Substitutions in a minibinder against an EspG family protein

The target is an ESAT-6 protein secretion system EspG family protein from Actinomadura.

Target sequence: MGELMGGFDELPRVRRGPLPSLYAALRRRAPQVATVRPDGGGGLLHVSYRGQEGRVVWDDDREQFAWHSGGSGQIGSDVEKAAELIAWALGARTGPATSG

Starting minibinder sequence: SDAALEAAIQEFRLRALQAQTAVGNMVSAMGGRPLTRRLKRRIRRMRRRLLRELRRFVRRASRGLTRRERRQLQRFYRSSRRKINEFYDYALQH

The predicted pose of the binder on its target:
């Protein structure tokens, strides 16, 4: 069976990119956060929860997620921690997440 | 104007998100351990600063508004104050 190599286990790879990985983590950890996927060439992830919203980018130079709007909106480079921090900043609770 | 008020509100929302992200980093760094007394004091100071910034923002943004815009700003103030306090109360329980 071809499960050893890449096709089935969907190894973390460059083609996923940081923003799609963050999207997936947010959907898993905080499904109540409305998240617009960056498909189709968006360099931006739009997040919102209960009237608070933000835009997240991947800062290639610093190799980390950041709030889009200039300045010092650093979130960090780890996908799981970034998802937690974004949800926290919007006031949403994360795991153990019960499905909403 | 309506557009200027919305832009100012968005600017404040970004500052609040940044402050709350910083608190999340501090809590996460504890790895599940209870917050120290020193860290709780720092988080309380950050809440006070953000609430002061919200009050300053509302005062400055109030000038020259229509009655409708003023009502919108007051709804924003009440909602933001509530959300800030809820967030920081939750953070301080760790």
């Amino acid at each position: 069976m071809g499960e050893l190599m890449g096709g089935f286990d969907e190894l973390p790879r460059v083609r996923r990119g940081p923003l799609p990985s963050l999207y997936a983590a947010l959907r898993r950890r905080a499904p109540q956060v409305a998240t617009v996927r960056p498909d189709g060439g968006g360099g931006l992830l739009h997040v919102s929860y209960r009237g608070q919203e933000g835009r997240v980018v991947w800062d290639d130079d610093r190799e980390q997620f950041a709030w889009h709007s200039g300045g010092s909106g650093q979130i960090g480079s780890d996908v799981e921690k970034a998802a937690e921090l974004i949800a926290w900043a919007l006031g949403a609770r994360t795991g153990p997440a019960t499905s909403g | 104007s309506d557009a200027a008020l919305e832009a100012a509100i968005q600017e404040f929302r970004l500052r609040a998100l940044q402050a709350q992200t910083a608190v999340g980093n501090m809590v996460s760094a504890m790895g599940g351990r209870p917050l120290t007394r020193r860290l709780k004091r720092r988080i309380r100071r950050m809440r006070r600063r953000l609430l002061r910034e919200l009050r300053r923002f509302v005062r400055r943004a109030s000038r020259g508004l229509t009655r409708r815009e003023r009502r919108q700003l007051q709804r924003f103030y009440r909602s933001s104050r509530r959300k800030i306090n809820e967030f920081y109360d939750y953070a301080l329980q760790h």

All structures here are computer models, and every effect on binding is predicted from them rather than measured.

The starting binder has no reliable modelled placement on the target, so its N25 has no contacts to describe. How does N25Q change affinity? It is predicted to raise it greatly. Q25, in the binder's first helix, hydrogen-bonds to the backbone of target I75 and rests against target L85. The extra methylene probably helps the side chain fit this surface. This mutant becomes the template, the best design so far, on which further substitutions are made and judged.

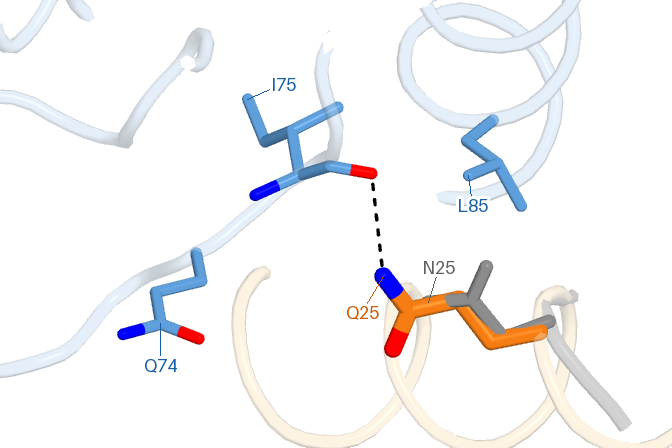
N25Q near target Q74, I75 and L85, with the old side chain gray, the new one orange and target residues blue. Here and below, any dashes link polar atoms that lie close in one sampled model; a bond that most other predictions lack is treated as absent in the text.

Binder L17 lies against target W67, A89 and L90, while binder F87, in the third helix, meets target W88. What do L17I and F87W together do to recognition? Predicted recognition suffers, and the template stays. I17 loses target A89, while W87 keeps target W88 and hydrogen-bonds to its backbone. Either the altered branching or the larger ring could be responsible.

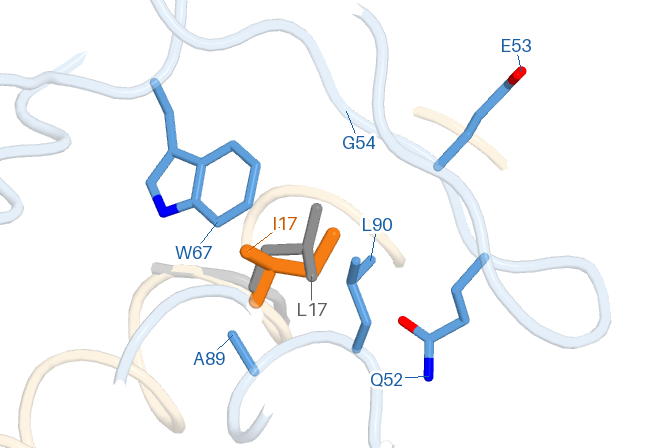
L17I beside target Q52, E53, G54, W67, A89 and L90.

Does Q25K, replacing the glutamine that contacts target I75 and L85, improve complementarity? No, predicted binding worsens sharply. The mutant cannot be placed reliably, perhaps because lysine brings an unpaired charge to a largely nonpolar spot.

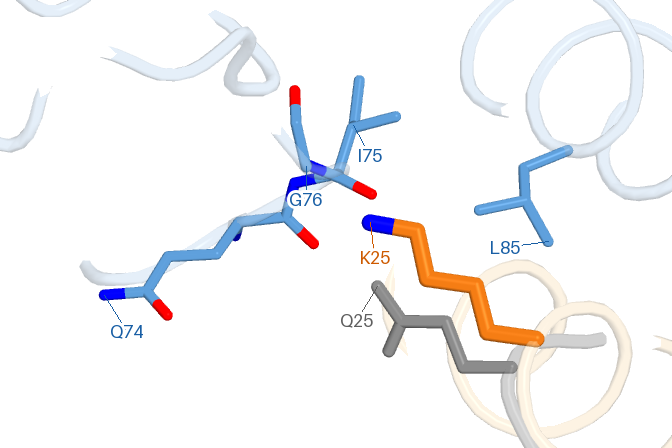
Q25K overlaid on the template's pose, with target Q74, I75, G76 and L85.

Binder V27 leans on target W88. Which way does V27A shift affinity? Downward, according to the prediction. Alanine makes no lasting target contact, and binder T21 stops packing against target I75. Valine's extra methyl groups likely help cover the target's tryptophan ring.

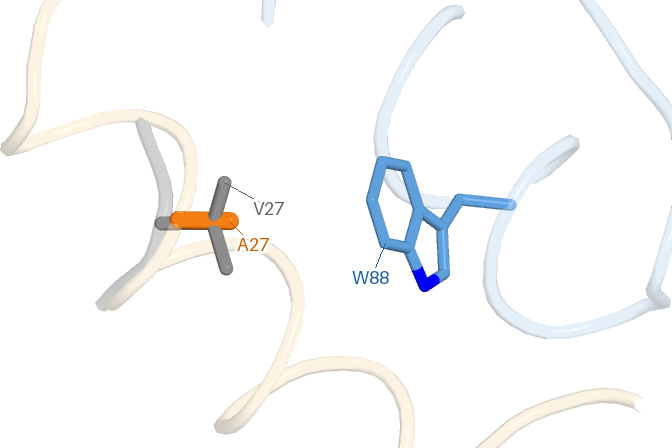
V27A next to target W88.

Binder G24 only grazes target L85 and W88. True or false: would G24K boost affinity? False; predicted affinity falls steeply. No dependable bound arrangement emerges. Glycine has no side chain, and it may let the first helix approach more closely than lysine allows.

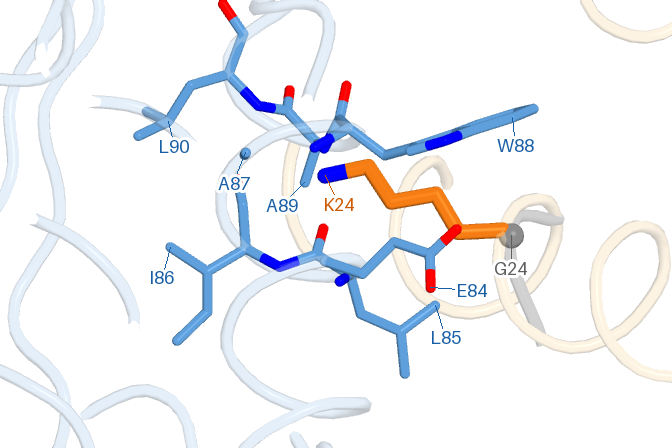
G24K overlaid on the template's pose, with target residues including L85, W88 and A89.

Does G24V, a smaller addition at that same light contact with target L85 and W88, damage binding? It does; modelled binding suffers badly. Valine presses against both residues, binder T21 gains contact with target L85, and binder Q20 loses its packing with target A89. Even a modest nonpolar side chain seems to act as a wedge, so the template keeps G24.

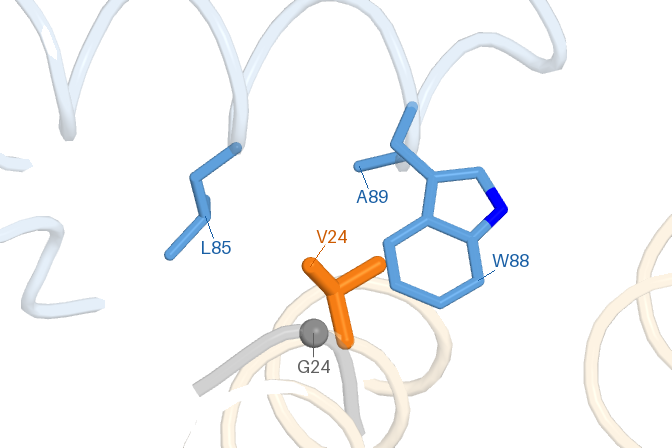
G24V facing target L85, W88 and A89.

Binder S28 has no consistent target partner, while K83, in the third helix, hydrogen-bonds to the backbone of target R50 and touches target Q52. How do S28M and K83N together change affinity? They are predicted to raise it, and both enter the template. M28 reaches target E84 and L85, and N83 retains only target Q52. Salt bridges appear from binder R13 to target E53 and from binder E86 to target R50. The added packing and charge pairing plausibly help, though neither substitution can be credited alone.

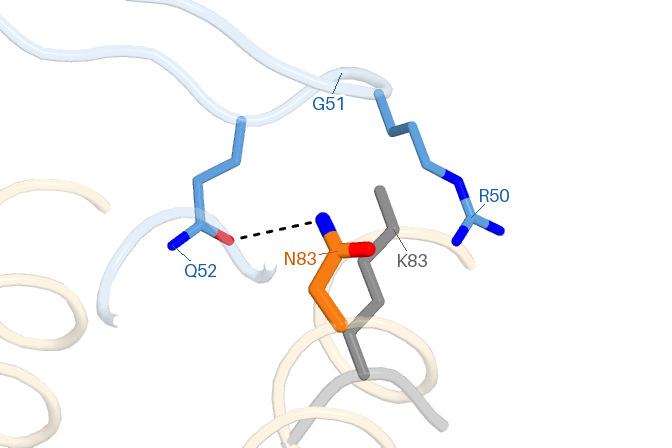
K83N alongside target R50, G51 and Q52.

Binder N83 now sits against target Q52, and binder A91 just brushes target W88. How well is the target recognised with N83R and A91K? Less well, the prediction says. R83 trades target Q52 for a hydrogen bond to the backbone of target R50, and K91 lies along target W88. However, binder E86 loses its salt bridge and binder Y90 leaves target W88. These losses may outweigh the gains, with either substitution a possible cause.

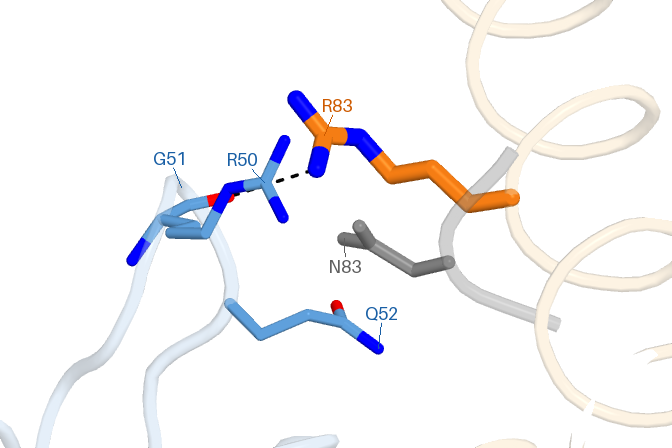
N83R alongside target R50, G51 and Q52.

Binder Q18 rests on G73 in a target loop. Does Q18S improve complementarity? Yes, predicted binding improves, and S18 joins the template. Serine only skims target W67, S72 and G73, so the contacts do not explain the gain. A shorter side chain may simply crowd the loop less.

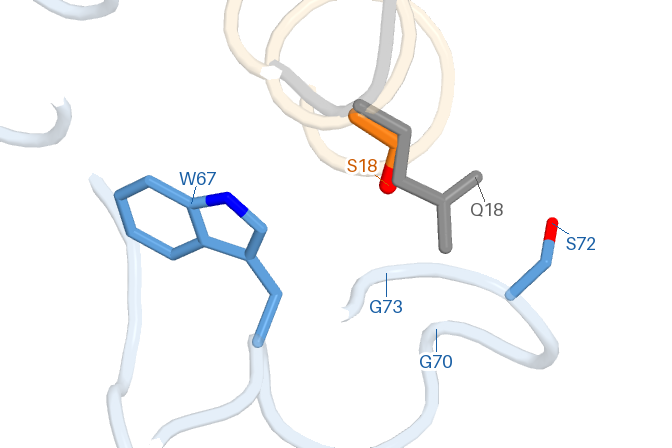
Q18S near target W67, G70, S72 and G73.

Binder M28 covers target E84 and L85. In which direction does M28D move affinity? Neither; predicted affinity is about the same, and the template keeps methionine. Aspartate forms a salt bridge with target K81, while binder A91 settles against target W88. Charge pairing may compensate for the lost nonpolar packing.

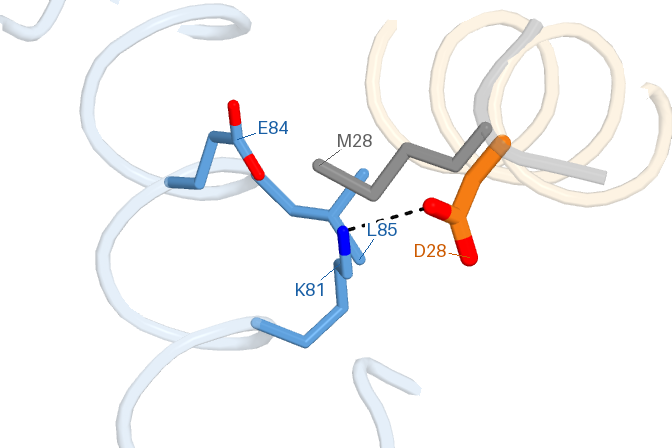
M28D with target K81, E84 and L85.

Binder Q25 bonds to the backbone of target I75 and touches target L85. Is it true that Q25L boosts affinity? No, computed affinity goes down. Leucine keeps the L85 contact, but its side chain cannot hydrogen-bond. Binder L14 also loses target S69, while binder A91 gains packing with target W88, hinting that leucine's shape seats the binder differently.

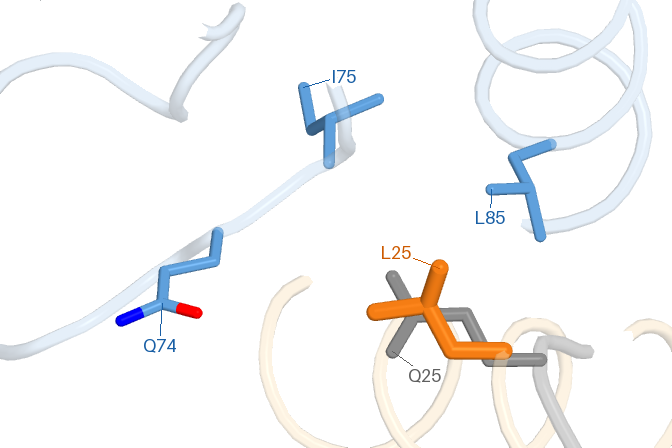
Q25L beside target Q74, I75 and L85.

Binder F87 nestles against target W88 and A89. Does F87Y harm binding? It does; predicted binding suffers. Tyrosine shifts to target L90 and G91, hydrogen-bonding to the L90 backbone. Packing also disappears between binder R13 and target E53, and between binder N83 and target Q52. Accommodating the hydroxyl apparently draws the ring out of a better position.

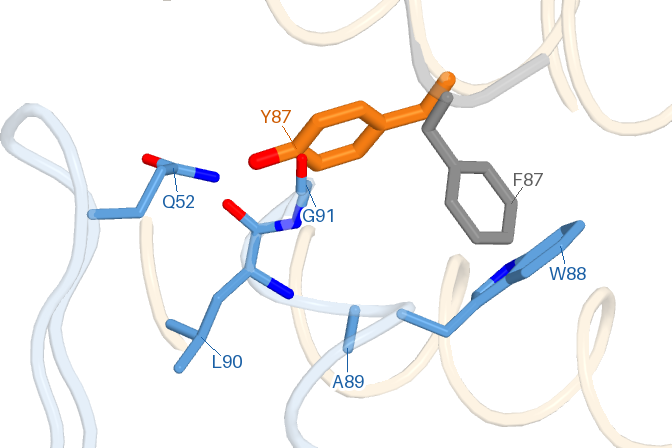
F87Y among target Q52, W88, A89, L90 and G91.

Binder T21 hydrogen-bonds to target W67 and touches target I75. What does T21F do to affinity? It is predicted to lower it greatly. The ring contacts target W67, I75, L85 and A89, but the hydrogen bond is gone. Binder R13 loses its packing and salt bridge with target E53, and binder E6 no longer sits near that like charge. The bulky ring probably levers the first helix out of place.

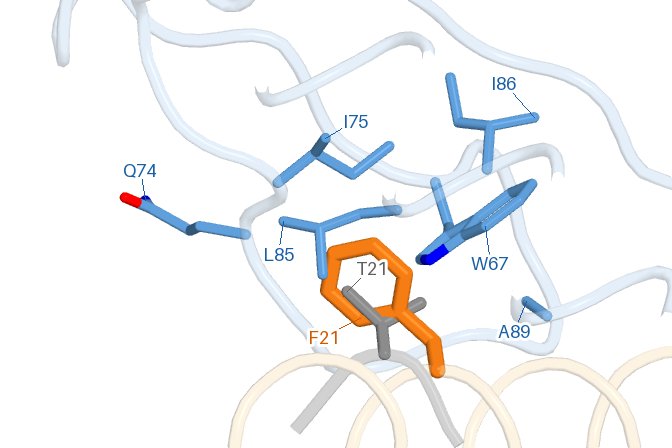
T21F among target residues including W67, I75, L85 and A89.

Binder L14 lies across target W67, S69 and G70, and binder T21 meets target W67 and I75. What happens to recognition with L14K and T21E? Predicted recognition suffers severely, leaving no trustworthy placement. Burying new charges around target W67 is likely costly, although the two effects cannot be separated.

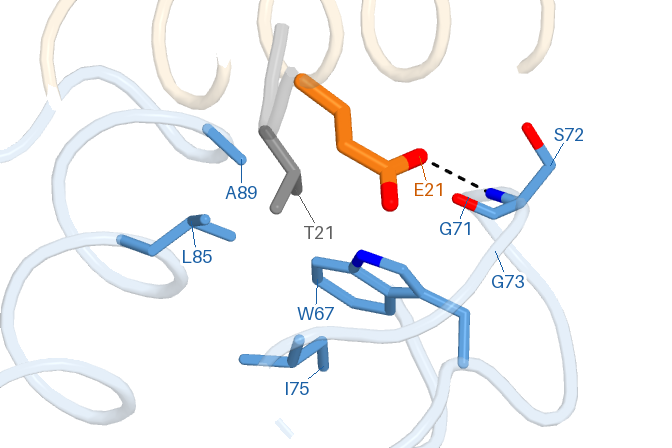
T21E with target residues including W67, I75, L85 and A89.

Binder S79, in the third helix, makes only glancing contact with target R50 and G51. Does S79A improve the fit? No, modelled binding is essentially unchanged, and the template keeps serine. Alanine finds no steady partner, suggesting that this position contributes little.

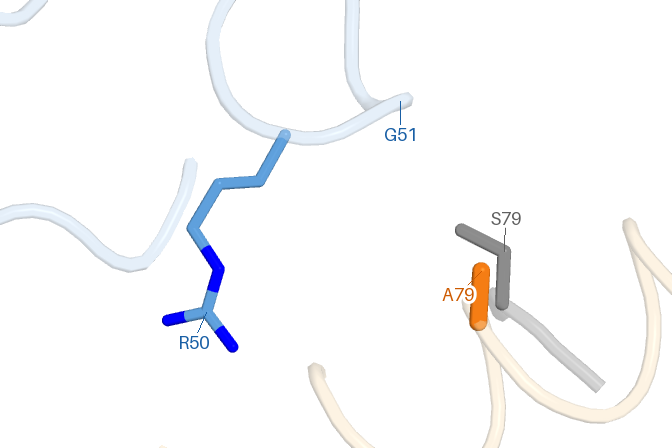
S79A near target R50 and G51.

Binder A91 scarcely reaches target W88. Which way does A91I push affinity? Upward; affinity is expected to rise, and this mutant becomes the template. Isoleucine packs against target W88, and binder M28 now does too. A larger nonpolar side chain probably shields more of the ring from water.

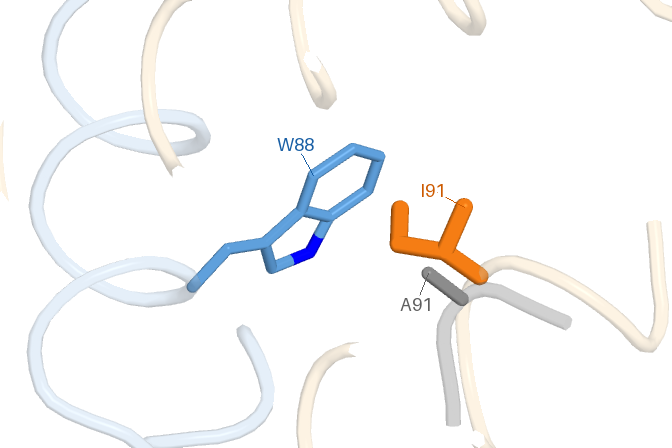
A91I next to target W88.

Binder I9 makes no regular target contact, while Q25 now hydrogen-bonds to the backbones of target Q74 and I75 and touches target L85. True or false: would I9M with Q25Y boost affinity? False; predicted affinity drops. M9 also lacks a steady partner. Y25 contacts target I75 and L85 and keeps only the I75 hydrogen bond, while binder R13 loses one to the backbone of target G51. Tyrosine's bulk is the likelier cause, but it is not tested alone.

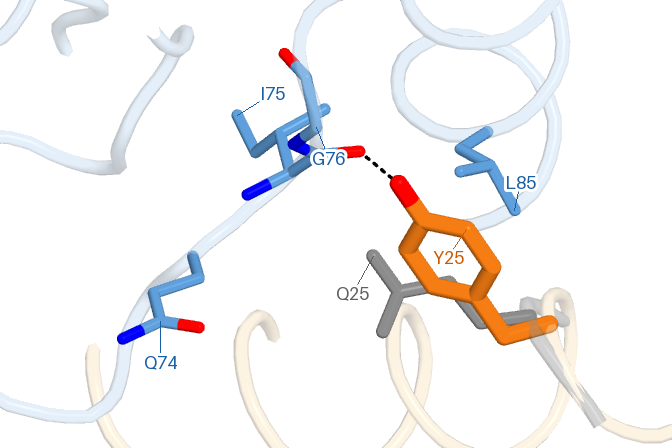
Q25Y beside target Q74, I75, G76 and L85.

Does Q25I, replacing that same glutamine against target Q74, I75 and L85, damage binding? It doesn't; predicted binding holds roughly steady, and the template retains Q25. Isoleucine touches target L85 and makes neither hydrogen bond, so those bonds appear dispensable. Its branching may fit better than leucine's, though their shared L85 contact does not explain the difference.

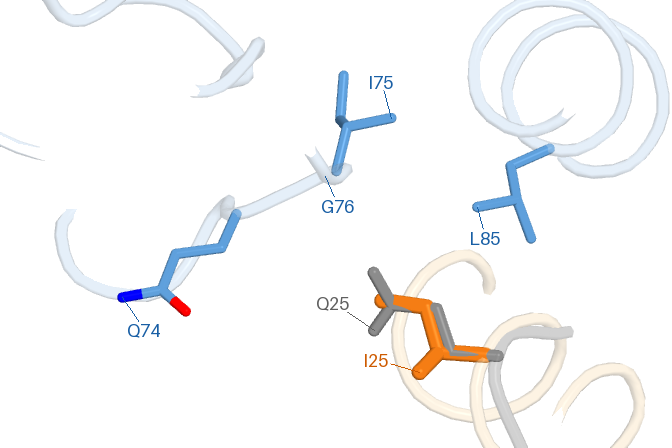
Q25I beside target Q74, I75, G76 and L85.

Binder N83 rests against target Q52. How does N83Y affect affinity? The prediction is a large drop. Tyrosine still touches target Q52, so the contacts offer no clear explanation. Its rigid ring may be too bulky for this spot.

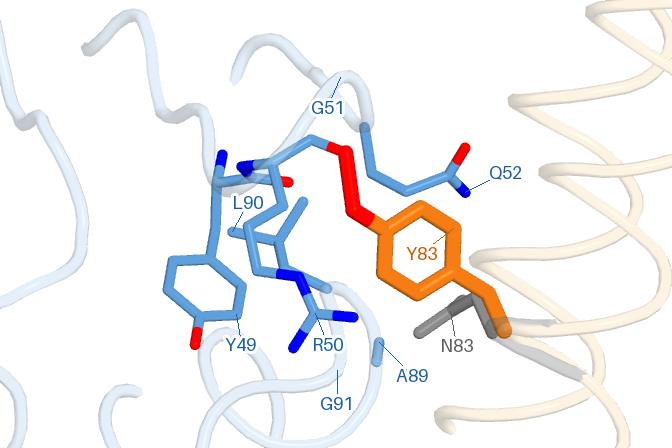
N83Y among target residues including R50, G51, Q52 and L90.

The best design overall carries Q18S, N25Q, S28M, K83N and A91I. It has a confidently modelled interface and is predicted to bind far better than the start.

Final sequence: SDAALEAAIQEFRLRALSAQTAVGQMVMAMGGRPLTRRLKRRIRRMRRRLLRELRRFVRRASRGLTRRERRQLQRFYRSSRRNINEFYDYILQH

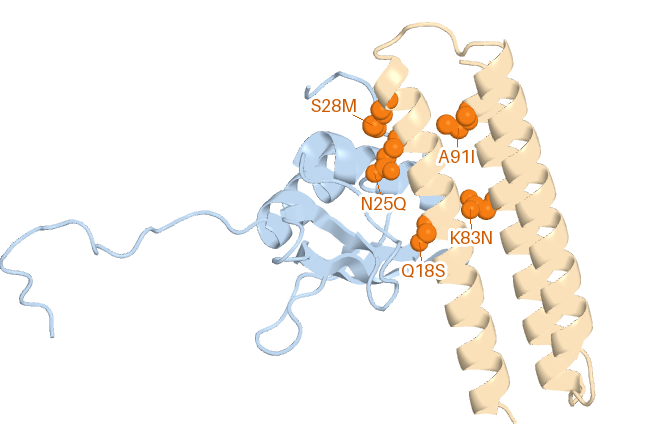
The final complex, with the target pale blue, the binder pale orange and side chains that differ from the start as orange spheres.

The predictions favor a binder whose first helix lies close along target W67, I75, L85 and A89. That means nonpolar leucines at binder positions 14 and 17, a small serine at 18, a compact hydrogen-bonding threonine at 21 and glycine at 24. Position 25 does about equally well with glutamine or isoleucine, and position 28 with methionine for packing or aspartate for pairing with target K81.

Around target W88, they favor nonpolar and aromatic cover from binder V27, F87, Y90 and I91. Beside this patch, binder N83 meets target Q52, and salt bridges join binder R13 to target E53 and binder E86 to target R50.

The predictions argue against adding a side chain at binder position 24, a large ring at 21 or 83, asparagine, lysine or leucine at 25, alanine at 27, tyrosine at 87, or charges at 14 and 21 together. Extra contacts at one position seem to count for little when they unseat the rest of the interface.